Mutating a minibinder against dual specificity mitogen-activated protein kinase kinase 5

The target is isoform 4 of vertebrate dual specificity mitogen-activated protein kinase kinase 5.

Target sequence: MLWLALGPFCAMENQVLVIRIKIPNSGAVDWTVHSGPQLLFRDVLDVIGQVLPEATTTAFEYEDEDGDRITVRSDEEMKAMLSYYYSTVMEQQVNGQLIEPLQIFPRGYRRGSRLREY

Starting binder: MDPFIRRLIELRDEGKRIAADPGLSIREKKLELKRVLYVGKYPAKDALSKAKDPALFEIYRQAALNFLEKHAEITRAVEAQQ

Every structure and every verdict on binding here comes from computation, with no experimental measurement behind it.

1. Q: The binder's Lys30, on helix 2, has no steady contact with the target. What happens on mutating Lys30 to Arg? A: The variant is a better predicted binder and becomes the incumbent, the design on which further mutations are made. Arg30 forms a salt bridge with target Asp68. The charge is unchanged, so arginine's longer reach and broader charged end probably account for the gain.

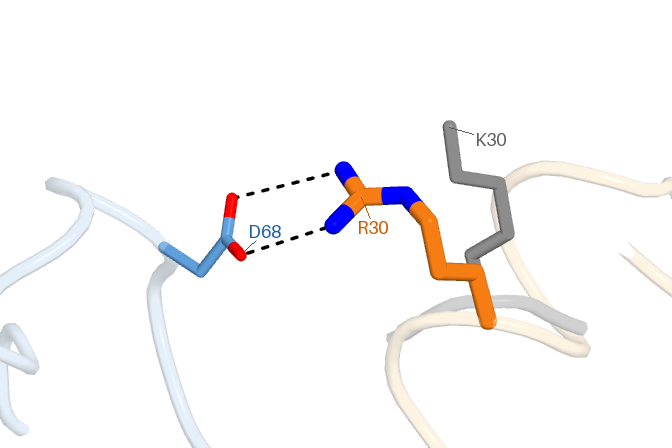
Lys30 to Arg beside target Asp68, with the old side chain gray, the new one orange and target residues blue. Throughout, dashed lines are the polar contacts of just the one model drawn; the text counts only contacts that most of the models share.

2. Q: Binder Tyr42 rests against target Ala80, Ser83 and Tyr84. What comes of changing Tyr42 to Gln? A: Predicted binding is about the same, and the incumbent stays. Gln42 lies against target Lys79 and Ala80 and hydrogen-bonds to Ser83, which may compensate for the missing ring.

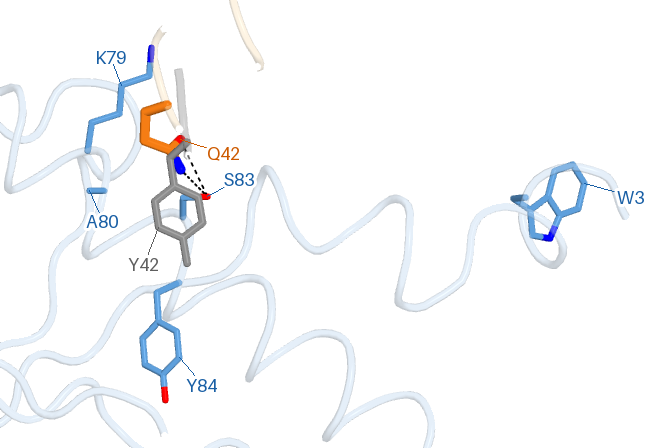
Tyr42 to Gln, with target Lys79, Ala80, Ser83 and Tyr84.

3. Q: Binder Leu37 sits on helix 2 without a lasting target partner. How does Leu37 to Lys fare? A: The modelled interface holds level, and the mutation is not kept. Lysine finds no partner either, suggesting that added positive charge does little unless it reaches the target.

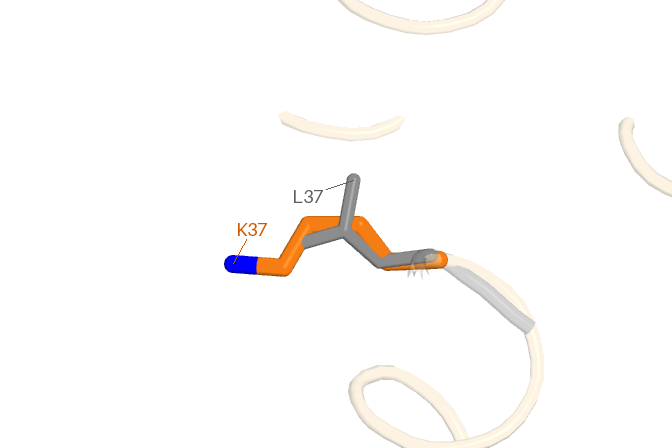
Leu37 to Lys, with no target residue close enough to draw.

4. Q: Binder Arg7 and Glu32 form salt bridges with target Glu76 and Arg73 respectively, while binder Val39 touches target Glu76 and Glu77. What if we combine Arg7 to Gly, Glu32 to Asp and Val39 to Leu? A: The predicted loss is large. Leu39 keeps valine's contacts, but both bridges vanish and the binder shifts. Glycine has no side chain and aspartate may be too short, though the three effects cannot be separated.

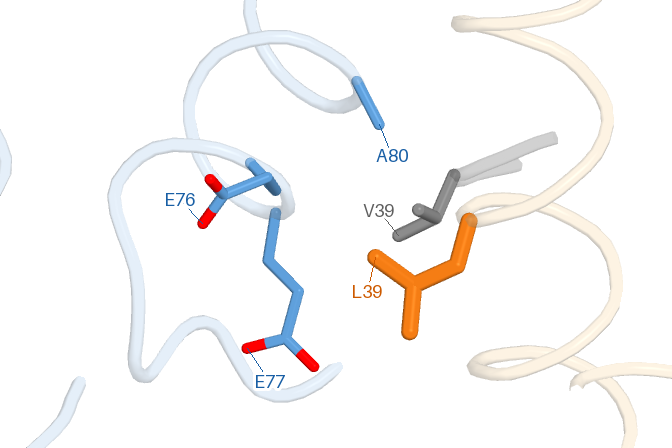
Val39 to Leu, with target Glu76, Glu77 and Ala80.

5. Q: In the incumbent, Arg30 pairs with target Asp68, Lys45 hydrogen-bonds to target Ser87, and Pro54 on helix 3 has no regular target contact. What follows from Arg30 to Lys, Lys45 to Glu and Pro54 to Tyr? A: This variant underperforms in silico. None of the new residues holds on to the target. Undoing the gain of variant 1 probably contributes, and the other mutations may add to the cost.

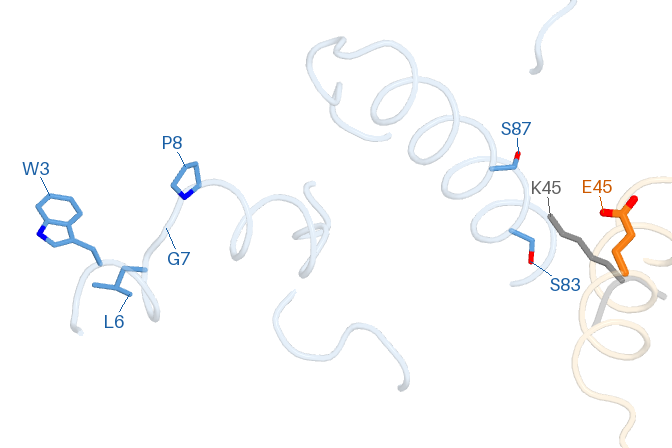
Lys45 to Glu, with target residues including Ser83 and Ser87.

6. Q: Binder Lys34 bridges to target Asp64, Asp66 and Asp68 and lies against Ile70. Suppose we mutate Lys34 to Arg, with Arg30 to His and Lys45 to Phe at the positions contacting target Asp68 and Ser87? A: The result is a far poorer predicted binder. It cannot be placed reliably on the target, so its contacts are unknown. Disturbed charge pairing at the aspartates is plausible, but no single mutation can be blamed.

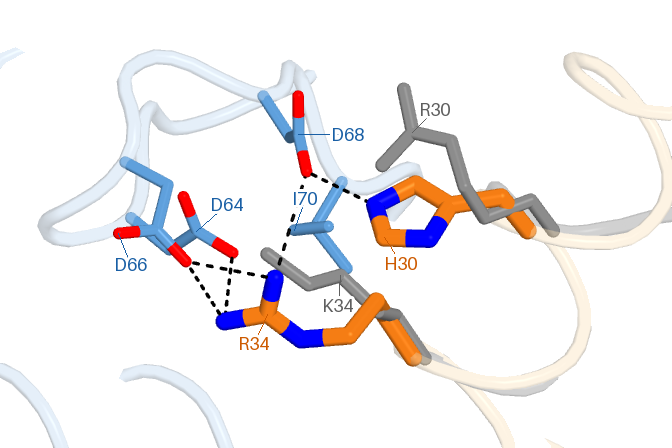
Lys34 to Arg and Arg30 to His, with target Asp64, Asp66, Asp68 and Ile70.

7. Q: Binder Gly15 and Pro43 lack steady target contacts, and Lys45 bonds to target Ser87. What do Gly15 to Ser, Pro43 to Leu and Lys45 to Gln do together? A: The modelled interface improves greatly, and this becomes the incumbent, with Arg30 retained. Leu43 packs against target Glu76, Gln45 hydrogen-bonds to target Ser83, and Ser15 finds no partner. Binder Tyr42 also trades target Tyr84 for Lys79. Proline disrupts helical backbone hydrogen bonding, so its replacement may settle helix 2, although this variant cannot assign the credit.

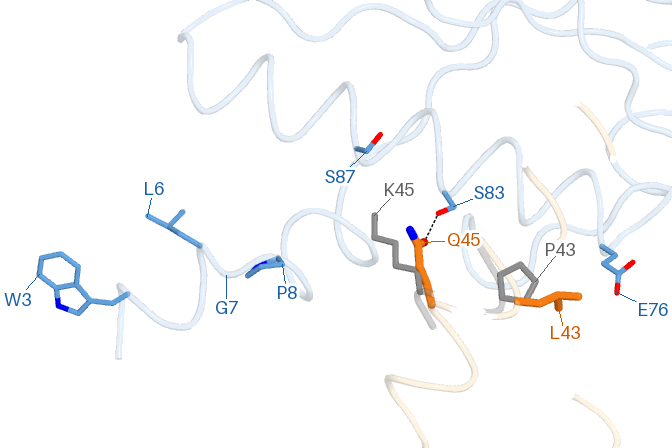
Lys45 to Gln and Pro43 to Leu, with target residues including Glu76, Ser83 and Ser87.

8. Q: Binder Arg35 touches target Ile70 and Thr71 and forms a salt bridge with Glu77, while lying against the target's like-charged Arg73. What is the effect of Arg35 to Trp? A: The variant is expected to be a weaker binder. Trp35 contacts target Ile70 and hydrogen-bonds to Glu77. Losing the salt bridge and some packing apparently outweighs any relief from repulsion.

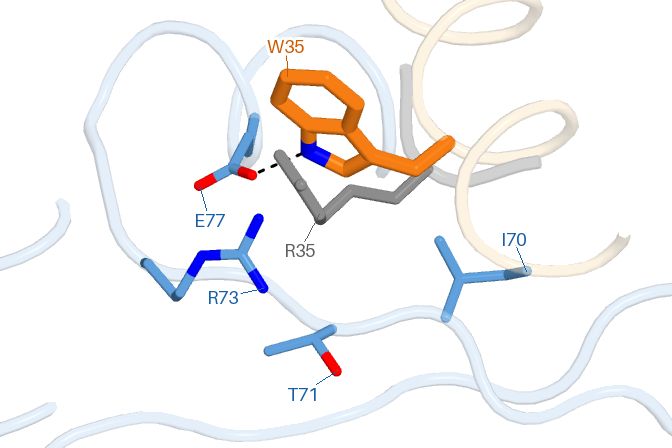
Arg35 to Trp, with target Ile70, Thr71, Arg73 and Glu77.

9. Q: Binder Arg7, Glu32 and Lys34 pair with the target's Glu76, Arg73 and aspartate cluster respectively. Where do Arg7 to His, Glu32 to Gln and Lys34 to Thr lead? A: The modelled interface deteriorates sharply, and no dependable bound arrangement emerges. Each mutation replaces a charged side chain with a largely neutral one, so lost charge pairing is the likely collective cause.

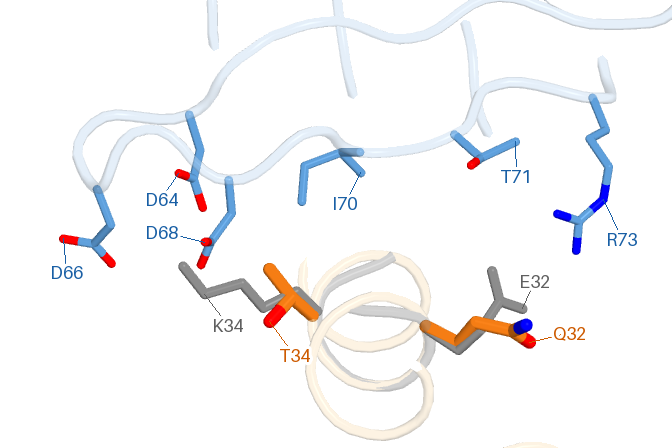
Lys34 to Thr and Glu32 to Gln, overlaid on the incumbent's pose, with target Asp64, Asp66, Asp68 and Arg73.

10. Q: Binder Tyr42 now lies against target Lys79, Ala80 and Ser83. What does Tyr42 to Phe, which removes the hydroxyl, do? A: It roughly ties with the incumbent in silico and is not adopted. Phe42 keeps target Lys79 and Ala80 and exchanges Ser83 for Pro8 and Phe9. The hydroxyl appears dispensable.

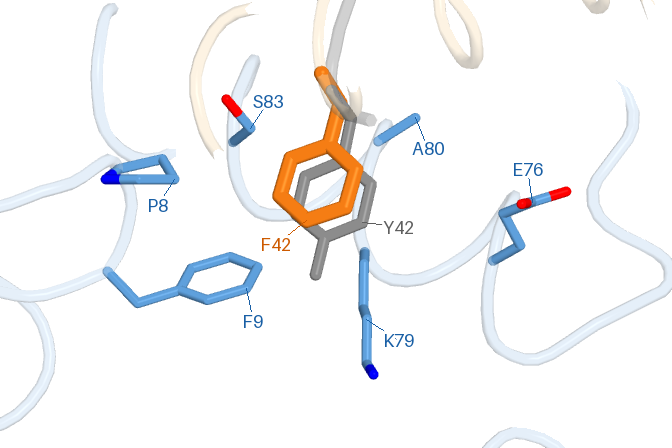
Tyr42 to Phe, with target Pro8, Phe9, Lys79, Ala80 and Ser83.

11. Q: Binder Gln45 bonds to target Ser83, which binder Tyr42 also touches, while Arg61 on helix 3 has no stable target contact. How about Tyr42 to Phe, Gln45 to Gly and Arg61 to Lys? A: There is no clear predicted gain or loss, so the incumbent stands. Phe42 meets target Lys79 and Ala80, while Gly45 and Lys61 do not engage the target. The hydrogen bond from Gln45 therefore seems inessential.

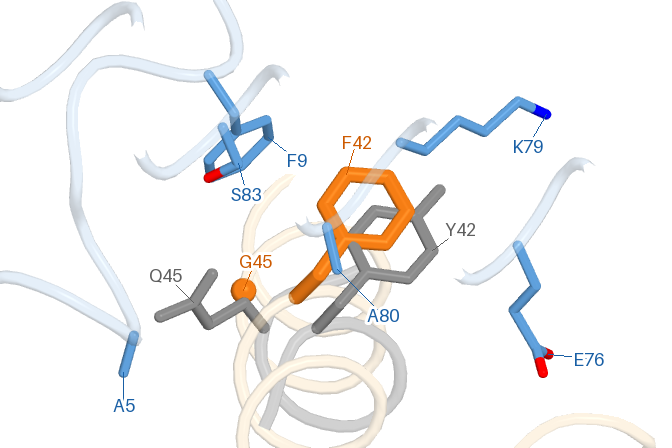
Tyr42 to Phe and Gln45 to Gly, with target Lys79, Ala80 and Ser83.

12. Q: Binder Tyr38 packs against target Asp64 and Ile70 and hydrogen-bonds to that aspartate. What should we expect from Tyr38 to Phe? A: Predicted binding hardly moves, and tyrosine stays. Phe38 loses the hydrogen bond, keeps the packing and adds target Tyr62 and Tyr84. Either the bond is worth little or the new aromatic contacts offset its loss.

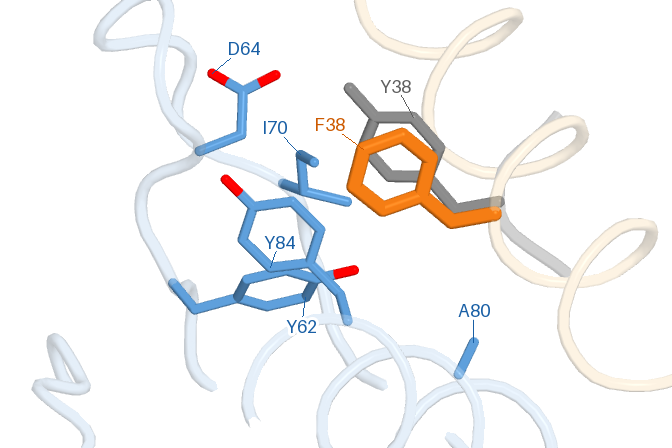
Tyr38 to Phe, with target Tyr62, Asp64, Ile70 and Tyr84.

13. Q: Binder Ser15, on helix 1, has no persistent target contact. What happens when we revert Ser15 to Gly? A: The variant performs much like the incumbent in silico, and serine remains. Glycine makes no steady contact either. This suggests that the gain in variant 7 comes from position 43, position 45 or both.

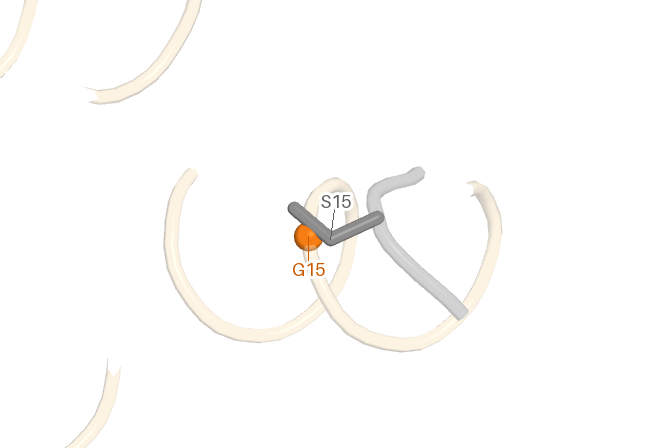
Ser15 to Gly, with no target residue near enough to show.

14. Q: Binder Arg7 pairs with target Glu76, Tyr42 covers target Lys79, Ala80 and Ser83, and binder Ala64 has no target partner. What results from Arg7 to His, Tyr42 to Trp and Ala64 to Leu? A: Expected binding is comparable, and none is carried forward. His7 hydrogen-bonds to Glu76, Trp42 keeps tyrosine's contacts, and Leu64 gains none. Binder Arg35 loses touch with target Ile70, and binder Leu43 with target Glu76, so those contacts seem expendable in this setting.

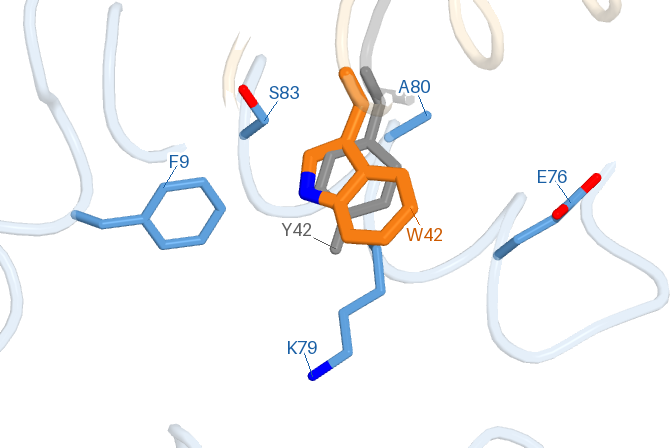
Tyr42 to Trp, with target Glu76, Lys79, Ala80 and Ser83.

15. Q: Binder Leu31 touches target Asp68, Glu32 bridges to target Arg73, and Leu43 meets target Glu76. How do Leu31 to Arg, Glu32 to Val and Leu43 to Pro fare? A: The variant is expected to be a much weaker binder. Arg31 pairs with target Glu61, while Val32 and Pro43 have no steady partners. The binder moves, its Tyr38 reaching target Tyr62 and its Arg30 losing the bridge to Asp68. Broken bridges and the restored proline may together outweigh the new pairing.

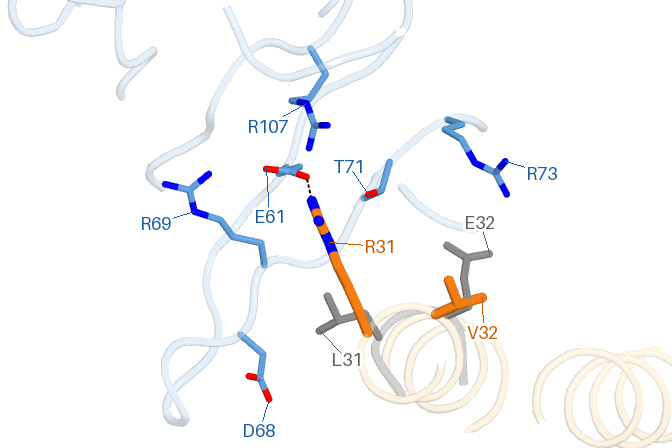
Leu31 to Arg and Glu32 to Val, with target Glu61, Asp68 and Arg73.

16. Q: Binder Tyr38 contacts target Asp64 and Ile70. What does the branched side chain of Tyr38 to Ile bring? A: It brings a predicted loss. Ile38 touches target Ile70 and Ala80 but no longer Asp64. Since phenylalanine is tolerated without the hydrogen bond, the missing ingredient is probably the reach and flat face of an aromatic ring.

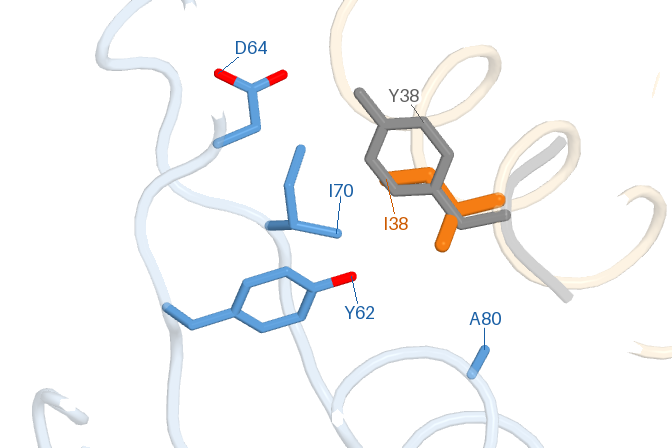
Tyr38 to Ile, with target Tyr62, Asp64, Ile70 and Ala80.

17. Q: Binder Tyr42 sits on target Lys79, Ala80 and Ser83. What does Tyr42 to Trp do alone? A: The modelled interface is about as good as before, and the incumbent stays. Trp42 contacts target Glu76, Lys79 and Ala80, while binder Arg35 loses target Ile70. With glutamine, phenylalanine and tryptophan all tolerated, this site appears to accommodate varied shapes.

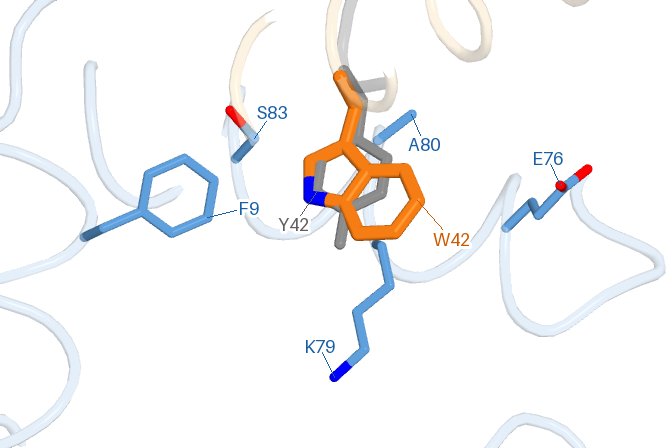
Tyr42 to Trp, with target Phe9, Glu76, Lys79, Ala80 and Ser83.

18. Q: Binder Arg7 reaches from helix 1 to form a salt bridge with target Glu76. What about Arg7 to His by itself? A: Predicted binding is essentially unchanged, and arginine is retained. His7 hydrogen-bonds to Glu76, apparently an adequate substitute. The loss in variant 9 thus more likely involves position 32, position 34 or both.

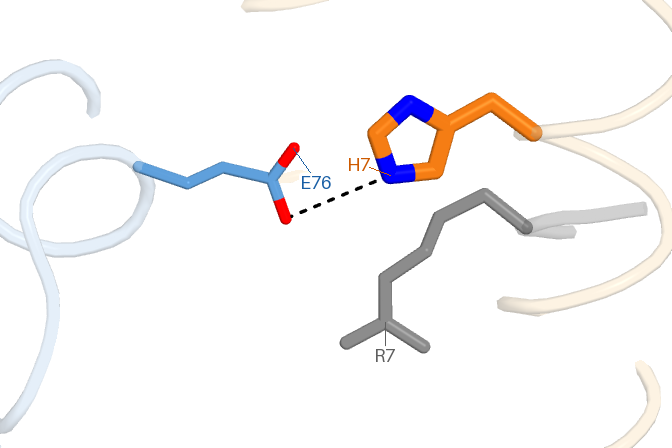
Arg7 to His beside target Glu76.

19. Q: Binder Lys34 pairs with the target's aspartate cluster, Tyr38 contacts target Asp64 and Ile70, and Leu43 touches target Glu76. What follows from Lys34 to Met, Tyr38 to Phe and Leu43 to Ala? A: The variant underperforms severely in silico, with no trustworthy placement on the target. Phe38 is tolerated alone, so suspicion falls on the others. Methionine resembles lysine in shape but lacks its charge, a likely cost, though shortening Leu43 may also matter.

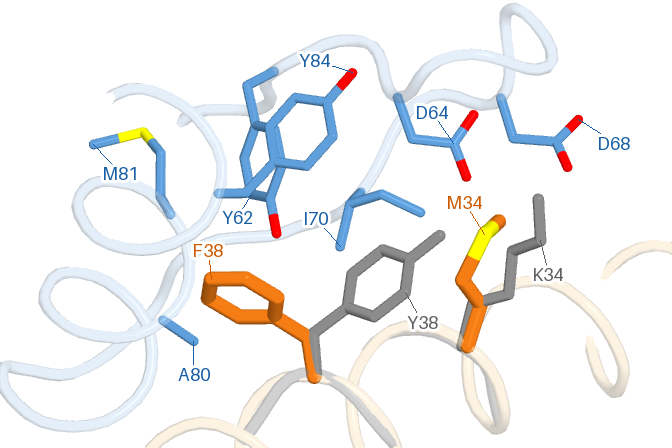
Tyr38 to Phe and Lys34 to Met, overlaid on the incumbent's pose, with target Tyr62, Asp64, Asp68 and Ile70.

The best design overall is variant 7, a far better predicted binder than the start. It carries Gly15 to Ser, Lys30 to Arg, Pro43 to Leu and Lys45 to Gln.

Final binder: MDPFIRRLIELRDESKRIAADPGLSIREKRLELKRVLYVGKYLAQDALSKAKDPALFEIYRQAALNFLEKHAEITRAVEAQQ

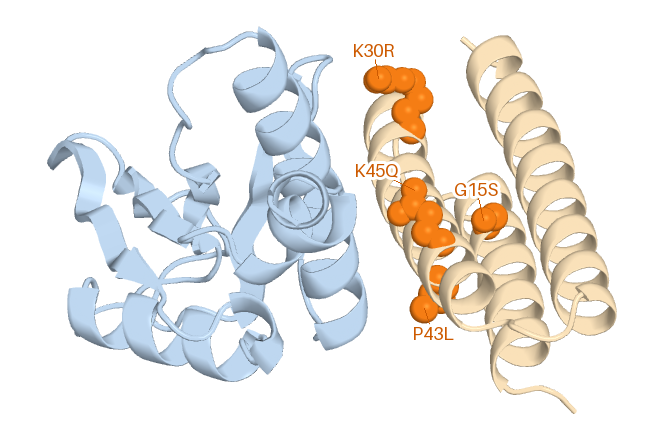
The final complex, with the target pale blue, the binder pale orange and side chains that differ from the start as orange spheres.

What does this target want from a binder? The predictions favor a helix whose charges complement its mostly acidic surface. Binder Arg30 pairs with target Asp68, Lys34 with target Asp64, Asp66 and Asp68, Arg35 with target Glu77, and Glu32 with target Arg73. Single mutations support both arginines, whereas the case for Lys34 and Glu32 rests on combined changes.

For packing, the predictions favor an aromatic ring at binder position 38, against target Asp64 and Ile70, and probably leucine over proline at 43. Binder Leu31 and Val39 add contacts but are never tested alone. Binder position 7 accepts arginine or histidine opposite target Glu76, and positions 42 and 45 allow some variety. The changes to avoid, by these predictions, are replacing the ring at 38 with isoleucine, trading Arg35 for tryptophan, and disturbing several salt bridges at once.